# A nanobody against a FeoA-like protein, change by change

The target is a ferrous iron transporter FeoA-like domain-containing protein from an unclassified Candidatus Epulonipiscium, possibly just one domain of it: MLYDVPDNQVYRIIAAPNVALLNAIGIFKGQEVLKKATYKHGGPVLVEIESREVAIGKDFATQITVEKSN

The starting binder is a nanobody (VHH): QVQLQESGGGLVQAGDSLRLSCAASGRTSSISLMGWFRQAPGKEREFVAASQLGTDYRDSVKGRFTISRNNAKNTVYLQMNSLKPEDTAVYYCVAARKIIIDPNMDPETLDYWGQGTQVTVSS

Computed backbone of the complex, before any changes:
């Protein structure tokens, strides 16, 4: 899950919740994201998608399945 | 490098309305989110409202508070209607360079904070 994977690596989204807001910011199957940081104490994850920074809350980040992008 | 200045706070009675304003200055072209947090005495800061892709509200203020934004003036407004004593707090204008998809709105994700304006609602 996006929440559980190491920071500072690029991942490809395999599955994500079908939520219009996530799709609008580029969170969908096949999109690559750079996981930059995880905020402390169950905070959101910071990702970069096509040069845009997005903070994704833990509840969504635990529902987004990723694989490491080579 | 962004400065936020709040105005419009004051002392009112329960049932009254107030409108808060916040103007951003400096490197404002990178701002994605503008919004409001509040902090009551002895409590932690809590999310009130935000404007980024759409509008988001804390549940306890939905229907009573309305956030609006004039991007040309880099200004955000909070119209607060039907005020209650529990709305008493220092209200902080906030801004972020990033899009935030987090219903809990962690205060550490906000890049800029104003100095705050006091809102006091007496019963």
């Amino acid at each position: 899950m996006l929440y559980d994977v190491p920071d500072n690596q690029v991942y490809r989204i395999i599955a994500a919740p079908n939520v219009a807001l996530l799709n609008a910011i580029g969170i969908f199957k096949g999109q690559e994201v750079l996981k930059k940081a995880t905020y402390k104490h169950g905070g959101p994850v910071l990702v970069e998608i096509e040069s845009r920074e997005v903070a994704i809350g833990k509840d969504f980040a635990t529902q987004i399945t990723v694989e490491k992008s080579n | 490098q962004v400065q936020l200045q709040e105005s419009g706070g004051g002392l009112v009675q329960a049932g009254d309305s107030l409108r808060l304003s916040c103007a951003a200055s400096g490197r404002t072209s990178s701002i994605s989110l503008m919004g409001w947090f509040r902090q009551a005495p002895g409590k932690e800061r809590e999310f009130v409202a935000a404007s980024q892709l759409g509008t988001d509200y804390r549940d306890s203020v939905k229907g009573r508070f309305t956030i609006s934004r004039n991007n040309a003036k880099n200004t955000v407004y909070l119209q607060m209607n039907s005020l209650k004593p529990e709305d008493t707090a220092v209200y902080y204008c906030v801004a972020a360079r990033k899009i935030i998809i987090d219903p809990n709105m962690d205060p550490e994700t906000l890049d800029y904070w104003g100095q705050g304006t006091q809102v006091t609602v007496s019963s």

Residues are numbered sequentially along each chain, without an antibody numbering scheme. Every structure and every shift in binding described here is computed, and none is measured.

The site centres on the target's strand from Arg52 to Ile56, with Gly57 just beyond. Helical Leu21, Leu22, Ile25 and Phe60 form a hydrophobic patch beside it, and Tyr39, Pro44 and Leu46 offer a second surface. The nanobody's CDR3 runs along the strand, making backbone hydrogen bonds from Ile99 to the target's Glu53 and Ala55, and from Ile101 to Ala55 and Gly57. Each design is compared with the best so far, the working design.

## 1. I99P + I100Y

With the starting nanobody as the baseline, I99P + I100Y lowers predicted affinity. Binder Ile99 lies against the target's Ile25 and Val54, and Ile100 against Ala55, but the variant has no reliable placement. Proline lacks an amide hydrogen and fits poorly within a paired strand, so it may break the pairing at 99. The bulky tyrosine could also contribute.

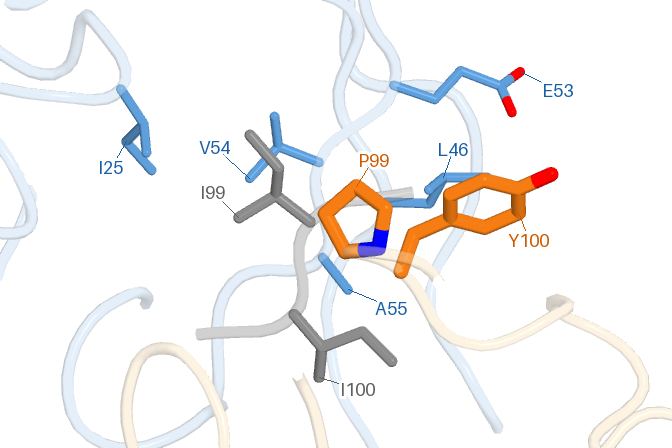
I99P + I100Y near Ile25, Glu53, Val54 and Ala55, with old side chains gray, new ones orange and target residues blue. In every panel, a dashed line is a polar contact in that particular model; some don't hold up in repeat predictions, and the text doesn't count them.

## 2. T109P

Carrying T109P, the binder is predicted to outperform the starting nanobody. Thr109 rests on the target's Tyr39 and Pro44; proline keeps both and adds Ala55. Elsewhere, binder Pro103 now meets the target's Phe60. A nonpolar ring suits this surface, and its rigidity may help hold the loop in its bound shape. This becomes the working design.

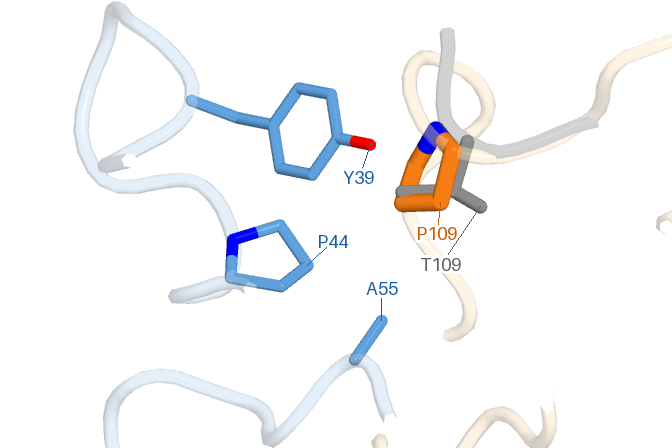
T109P beside the target's Tyr39, Pro44 and Ala55.

## 3. K98R + I100L

The K98R + I100L variant's computed affinity declines sharply relative to the working design. Binder Lys98 lies along the target's Leu46 and Glu53, while Ile100 only grazes Ala55. Both changes look conservative, yet the binding mode becomes uncertain. Arginine's broader tip may fit badly, or leucine, lacking isoleucine's beta branch, may support the strand less well.

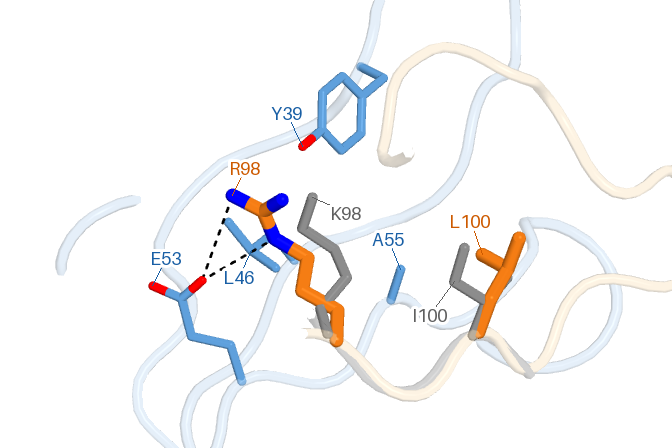
K98R + I100L with the target's Tyr39, Leu46, Glu53 and Ala55.

## 4. D102G + P109I

Given D102G + P109I, the variant is expected to fall far short of the working design. Binder Asp102 sits against the target's Gly57, and Pro109 against Tyr39, Pro44 and Ala55. No dependable complex emerges with the replacements. Adding a glycine and removing a proline both free the backbone, which may leave CDR3 too loose.

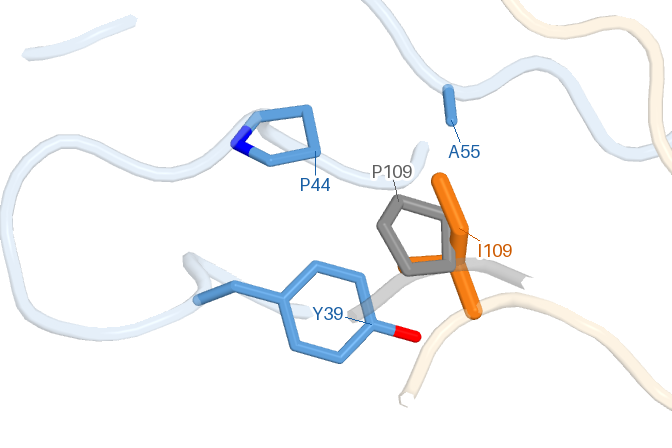
P109I near the target's Tyr39, Pro44 and Ala55.

## 5. D102N + P109T

If D102N + P109T is made, the binder is predicted to bind much worse. The contacts of 102 with the target's Gly57, and of 109 around Tyr39, can no longer be assigned. Restoring Thr109 makes this the starting nanobody with only Asn102 added. Since that nanobody has a defined interface, suspicion falls on losing the carboxylate at 102.

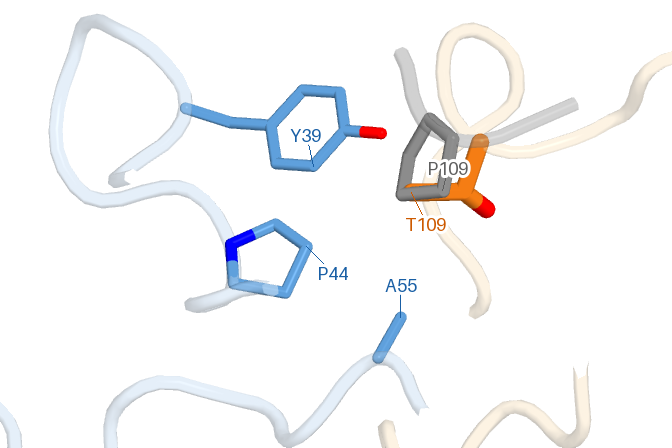
P109T next to the target's Tyr39, Pro44 and Ala55.

## 6. D102E + P109A

For D102E + P109A, modelled binding worsens greatly. The variant has no settled position on the target. Glutamate keeps the charge beside the target's Gly57 but carries it one carbon farther out, while alanine offers Tyr39 and Pro44 less surface than proline. Charge alone may be insufficient at 102, though the second change clouds that reading.

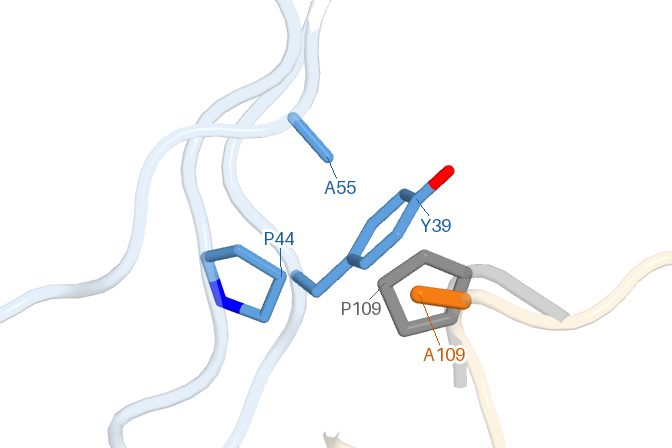
P109A facing the target's Tyr39, Pro44 and Ala55.

## 7. R97Y + I100S

Against the working design, R97Y + I100S lowers predicted affinity by a wide margin. Binder Arg97 has no persistent target contact and Ile100 just brushes Ala55, so direct contacts hardly explain why the variant cannot be placed reliably. Perhaps these residues support the loop's own shape, which a small, polar serine at 100 could undermine.

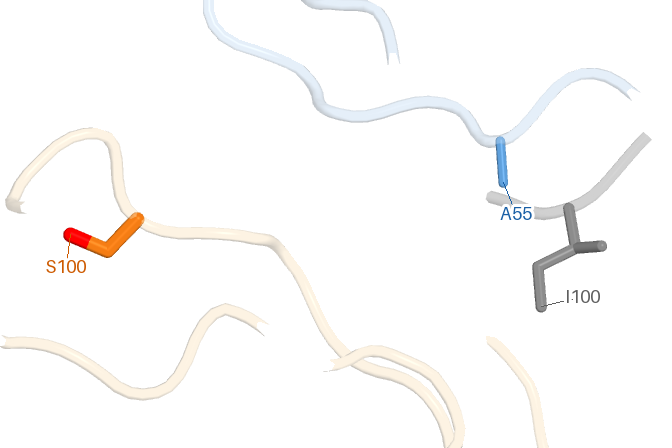
I100S near the target's Ala55, with the variant laid onto the earlier design's pose.

## 8. I100H

With I100H alone, the binder is predicted to underperform the working design badly. The light touch of Ile100 on the target's Ala55 gives way to an uncertain binding mode, and here a single change is responsible. Isoleucine favors an extended backbone, so its likely job is to brace the strand between binder residues 99 and 101. Histidine would do that less well.

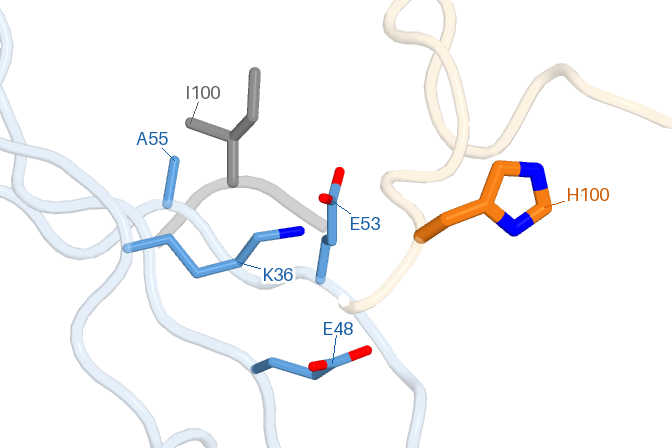
I100H laid onto the earlier design's pose, with the target's Lys36, Glu48, Glu53 and Ala55.

## 9. D56E + E108A

The D56E + E108A variant's computed affinity improves greatly over the working design. In CDR2, Asp56 has no regular target contact, whereas Glu56 just reaches the target's Leu21. In CDR3, Ala108 keeps the contact Glu108 makes with Tyr39. Binder Lys98 also gains a hydrogen bond to Tyr39 and a contact with Ala55.

Removing a carboxylate beside the aromatic ring may reduce the cost of shedding water, or free Lys98 to face the target. The two changes share the credit, and both enter the working design.

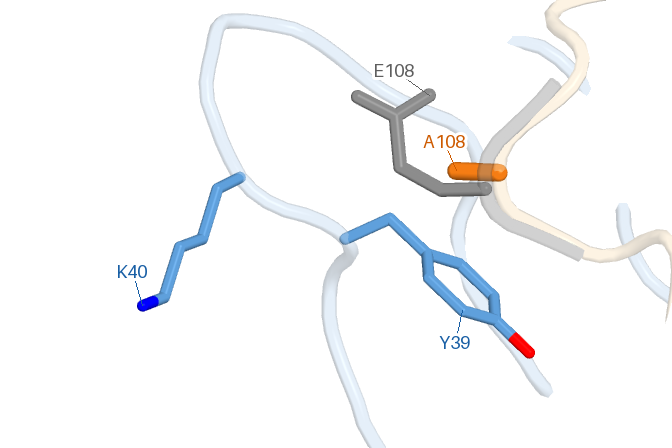
E108A beside the target's Tyr39 and Lys40.

## 10. A108M + P109V

Given A108M + P109V, the variant is expected to fall well below the working design. Met108 still touches the target's Tyr39, and Val109 retains proline's partners Tyr39, Pro44 and Ala55, but binder Lys98 loses its hydrogen bond to Tyr39. Methionine may crowd this corner, or valine may fail to hold the loop as proline does.

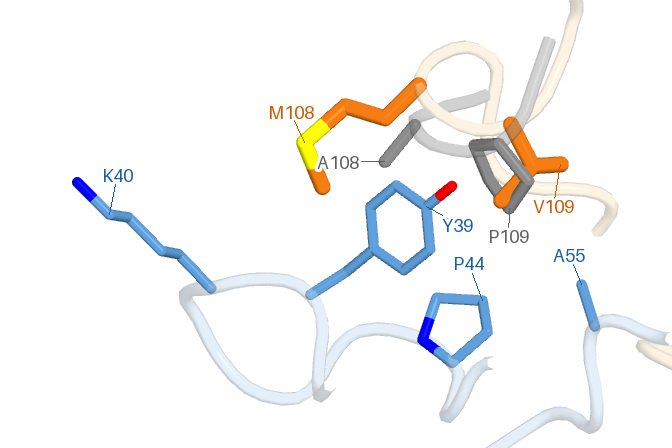
A108M + P109V with the target's Tyr39, Lys40, Pro44 and Ala55.

## 11. I100V + A108E

If I100V + A108E is made, predicted binding is much weaker. Val100 still meets the target's Ala55 and Glu108 still meets Tyr39, so the contacts do not explain the drop. The result fits a preference for alanine over glutamate at 108. However, valine keeps the beta branch but loses a carbon, and isoleucine's full bulk may matter too.

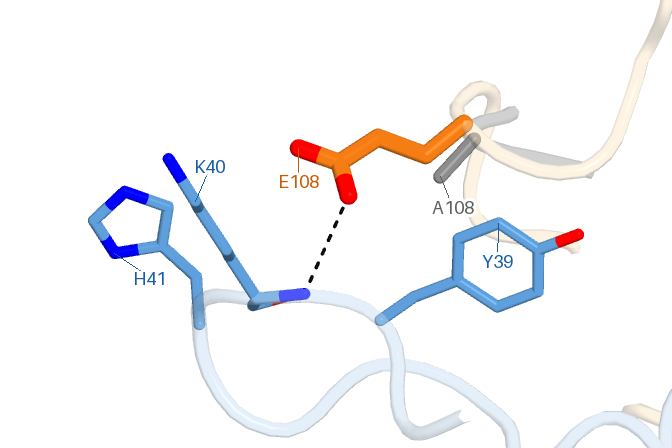
A108E near the target's Tyr39, Lys40 and His41.

## 12. D102Y + D106T

With D102Y + D106T, modelled binding deteriorates steeply. Binder Asp102 and Asp106 rest on the target's Gly57 and Pro44 respectively, and without them no trustworthy arrangement is found. Tyrosine may be too large so near the target's backbone, and losing both carboxylates could unsettle the intervening loop.

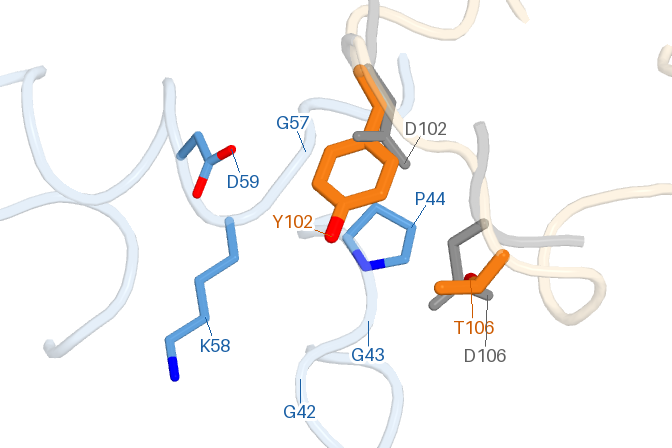
D102Y + D106T among the target's Gly42, Gly43, Pro44, Gly57, Lys58 and Asp59.

## 13. D102P

Taking the working design as baseline, D102P greatly lowers predicted affinity. Aspartate's contact with the target's Gly57 is replaced by no clear binding mode. Proline restricts the backbone right after the hydrogen-bonded Ile101, but designs with glycine, asparagine, glutamate or tyrosine at 102 also lack a defined complex. The common thread may be the need for a short carboxylate that shapes the turn.

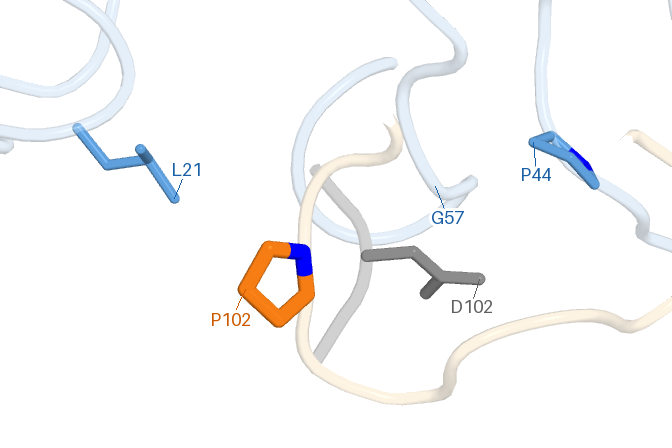
D102P with the target's Leu21, Pro44 and Gly57.

## 14. I99F + P103L

Carrying I99F + P103L, the binder is predicted to outperform the working design. Phe99 preserves isoleucine's contacts with the target's Ile25 and Val54, and its backbone bonds to Glu53 and Ala55. Leu103 keeps proline's contact with Phe60 and adds Asp59. CDR2 Leu53 now reaches the target's Ile25, while binder Lys98 leaves Ala55.

Larger nonpolar side chains plausibly cover the helical patch more fully, although their separate contributions are unknown. Both are carried forward.

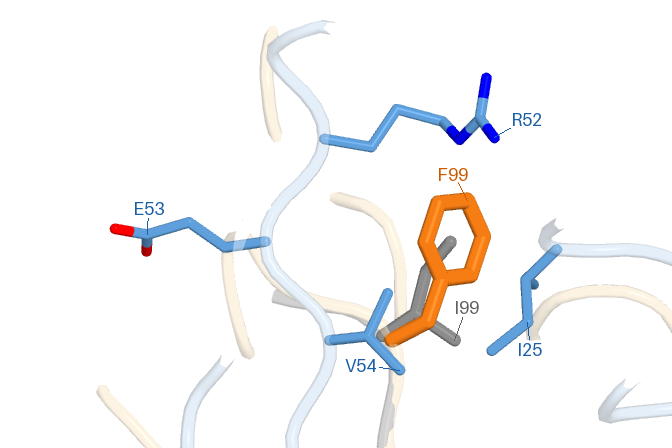
I99F against the target's Ile25, Arg52, Glu53 and Val54.

## 15. F99Y + D106Y

The F99Y + D106Y variant's computed affinity drops far below that of the working design. Tyr99 keeps phenylalanine's contacts. Where Asp106 touches only the target's Pro44, Tyr106 adds Gly42 and Gly43, with a hydrogen bond to the Gly42 backbone. Yet binder Ile101 loses the target's Ile25. A hydroxyl at 99 may suit the hydrophobic patch poorly, or Tyr106 may shift the loop.

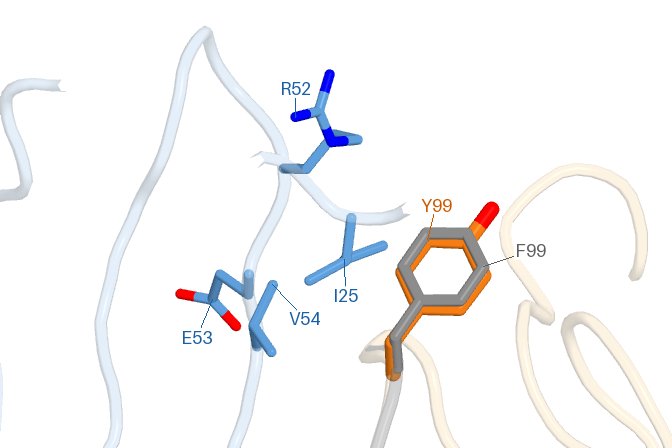
F99Y near the target's Ile25, Arg52, Glu53 and Val54.

## 16. T55E + D106Y

Given T55E + D106Y, the variant is expected to trail the working design by a long way. CDR2 position 55 makes no lasting target contact as either residue. Tyr106 again hydrogen-bonds to the target's Gly42 and spreads over Gly43 and Pro44, while binder Pro109 loses Ala55. The ring may win its new contacts at the expense of the loop's seating.

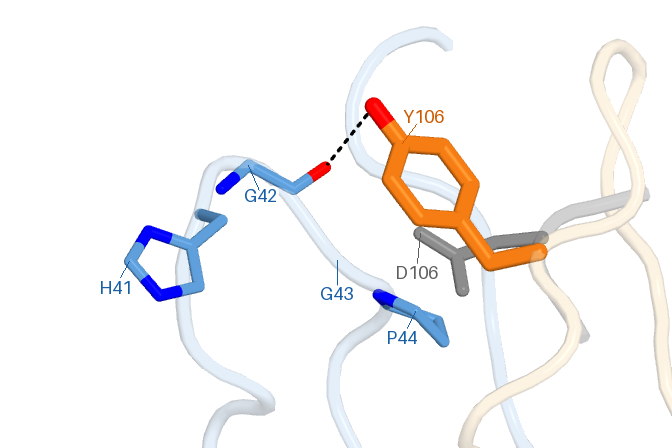
D106Y beside the target's His41, Gly42, Gly43 and Pro44.

## 17. S32K + D106Y

If S32K + D106Y is made, the binder is predicted to bind worse. Neither Ser32 nor Lys32 in CDR1 holds a target contact. Tyr106 adds the target's Gly43 to Pro44, this time without the hydrogen bond. Tyrosine at 106 is never tried alone, but it accompanies a predicted loss with three different partners, suggesting that aspartate suits this position better.

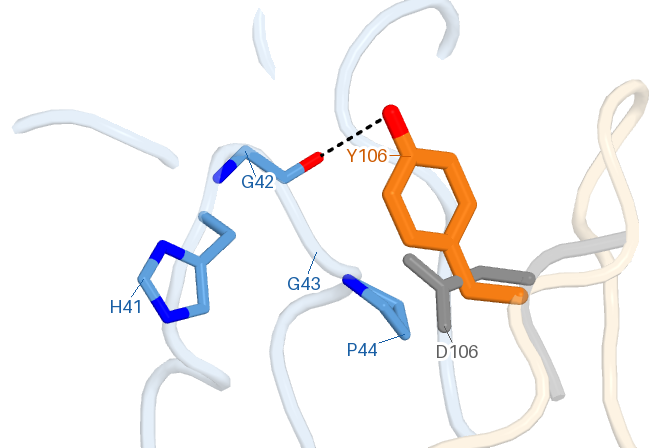
D106Y with the target's His41, Gly42, Gly43 and Pro44.

## What this target wants

The best overall is design 14, which combines D56E + I99F + P103L + E108A + T109P. It has a confidently modelled interface and is predicted to bind far better than the starting nanobody.

Its sequence is: QVQLQESGGGLVQAGDSLRLSCAASGRTSSISLMGWFRQAPGKEREFVAASQLGTEYRDSVKGRFTISRNNAKNTVYLQMNSLKPEDTAVYYCVAARKFIIDLNMDPAPLDYWGQGTQVTVSS

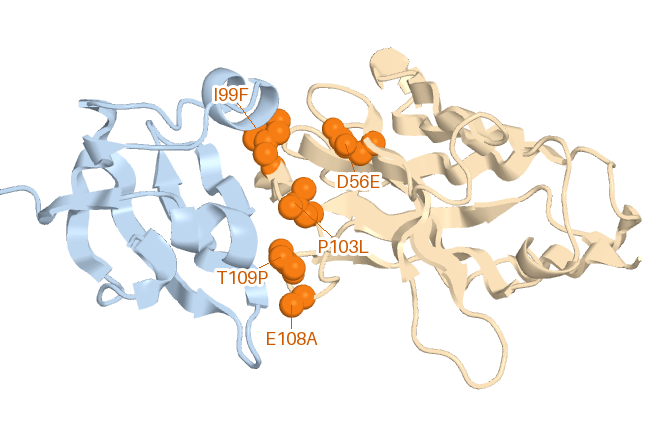
The whole final complex, with the target pale blue, the binder pale orange and side chains that differ from the start as orange spheres.

The predictions favor a CDR3 that pairs with the target's strand through the backbones of binder residues 99 and 101, with nonpolar side chains covering the helical patch. Ile101, never varied, reaches the target's Leu21, Leu22, Ile25, Val54 and Phe60. Phe99 and Leu103 flank it, favored as a pair, and CDR2 Leu53 adds cover on Leu21 and Ile25.

On the target's Tyr39 and Pro44, the models prefer a rigid proline at binder position 109 and a small, uncharged alanine at 108, the latter adopted together with Glu56. Binder Lys98 lies along the target's Glu53, but its hydrogen bond to Tyr39 is not a steady feature of the final model.

The predictions also favor keeping binder Ile100, Asp102 and Asp106, whose modest contacts may understate their role in shaping the loop. They argue against proline within the paired strand, even conservative replacements at 100 and 102, and a bulky tyrosine at 106, whose extra contacts never come with better predicted binding.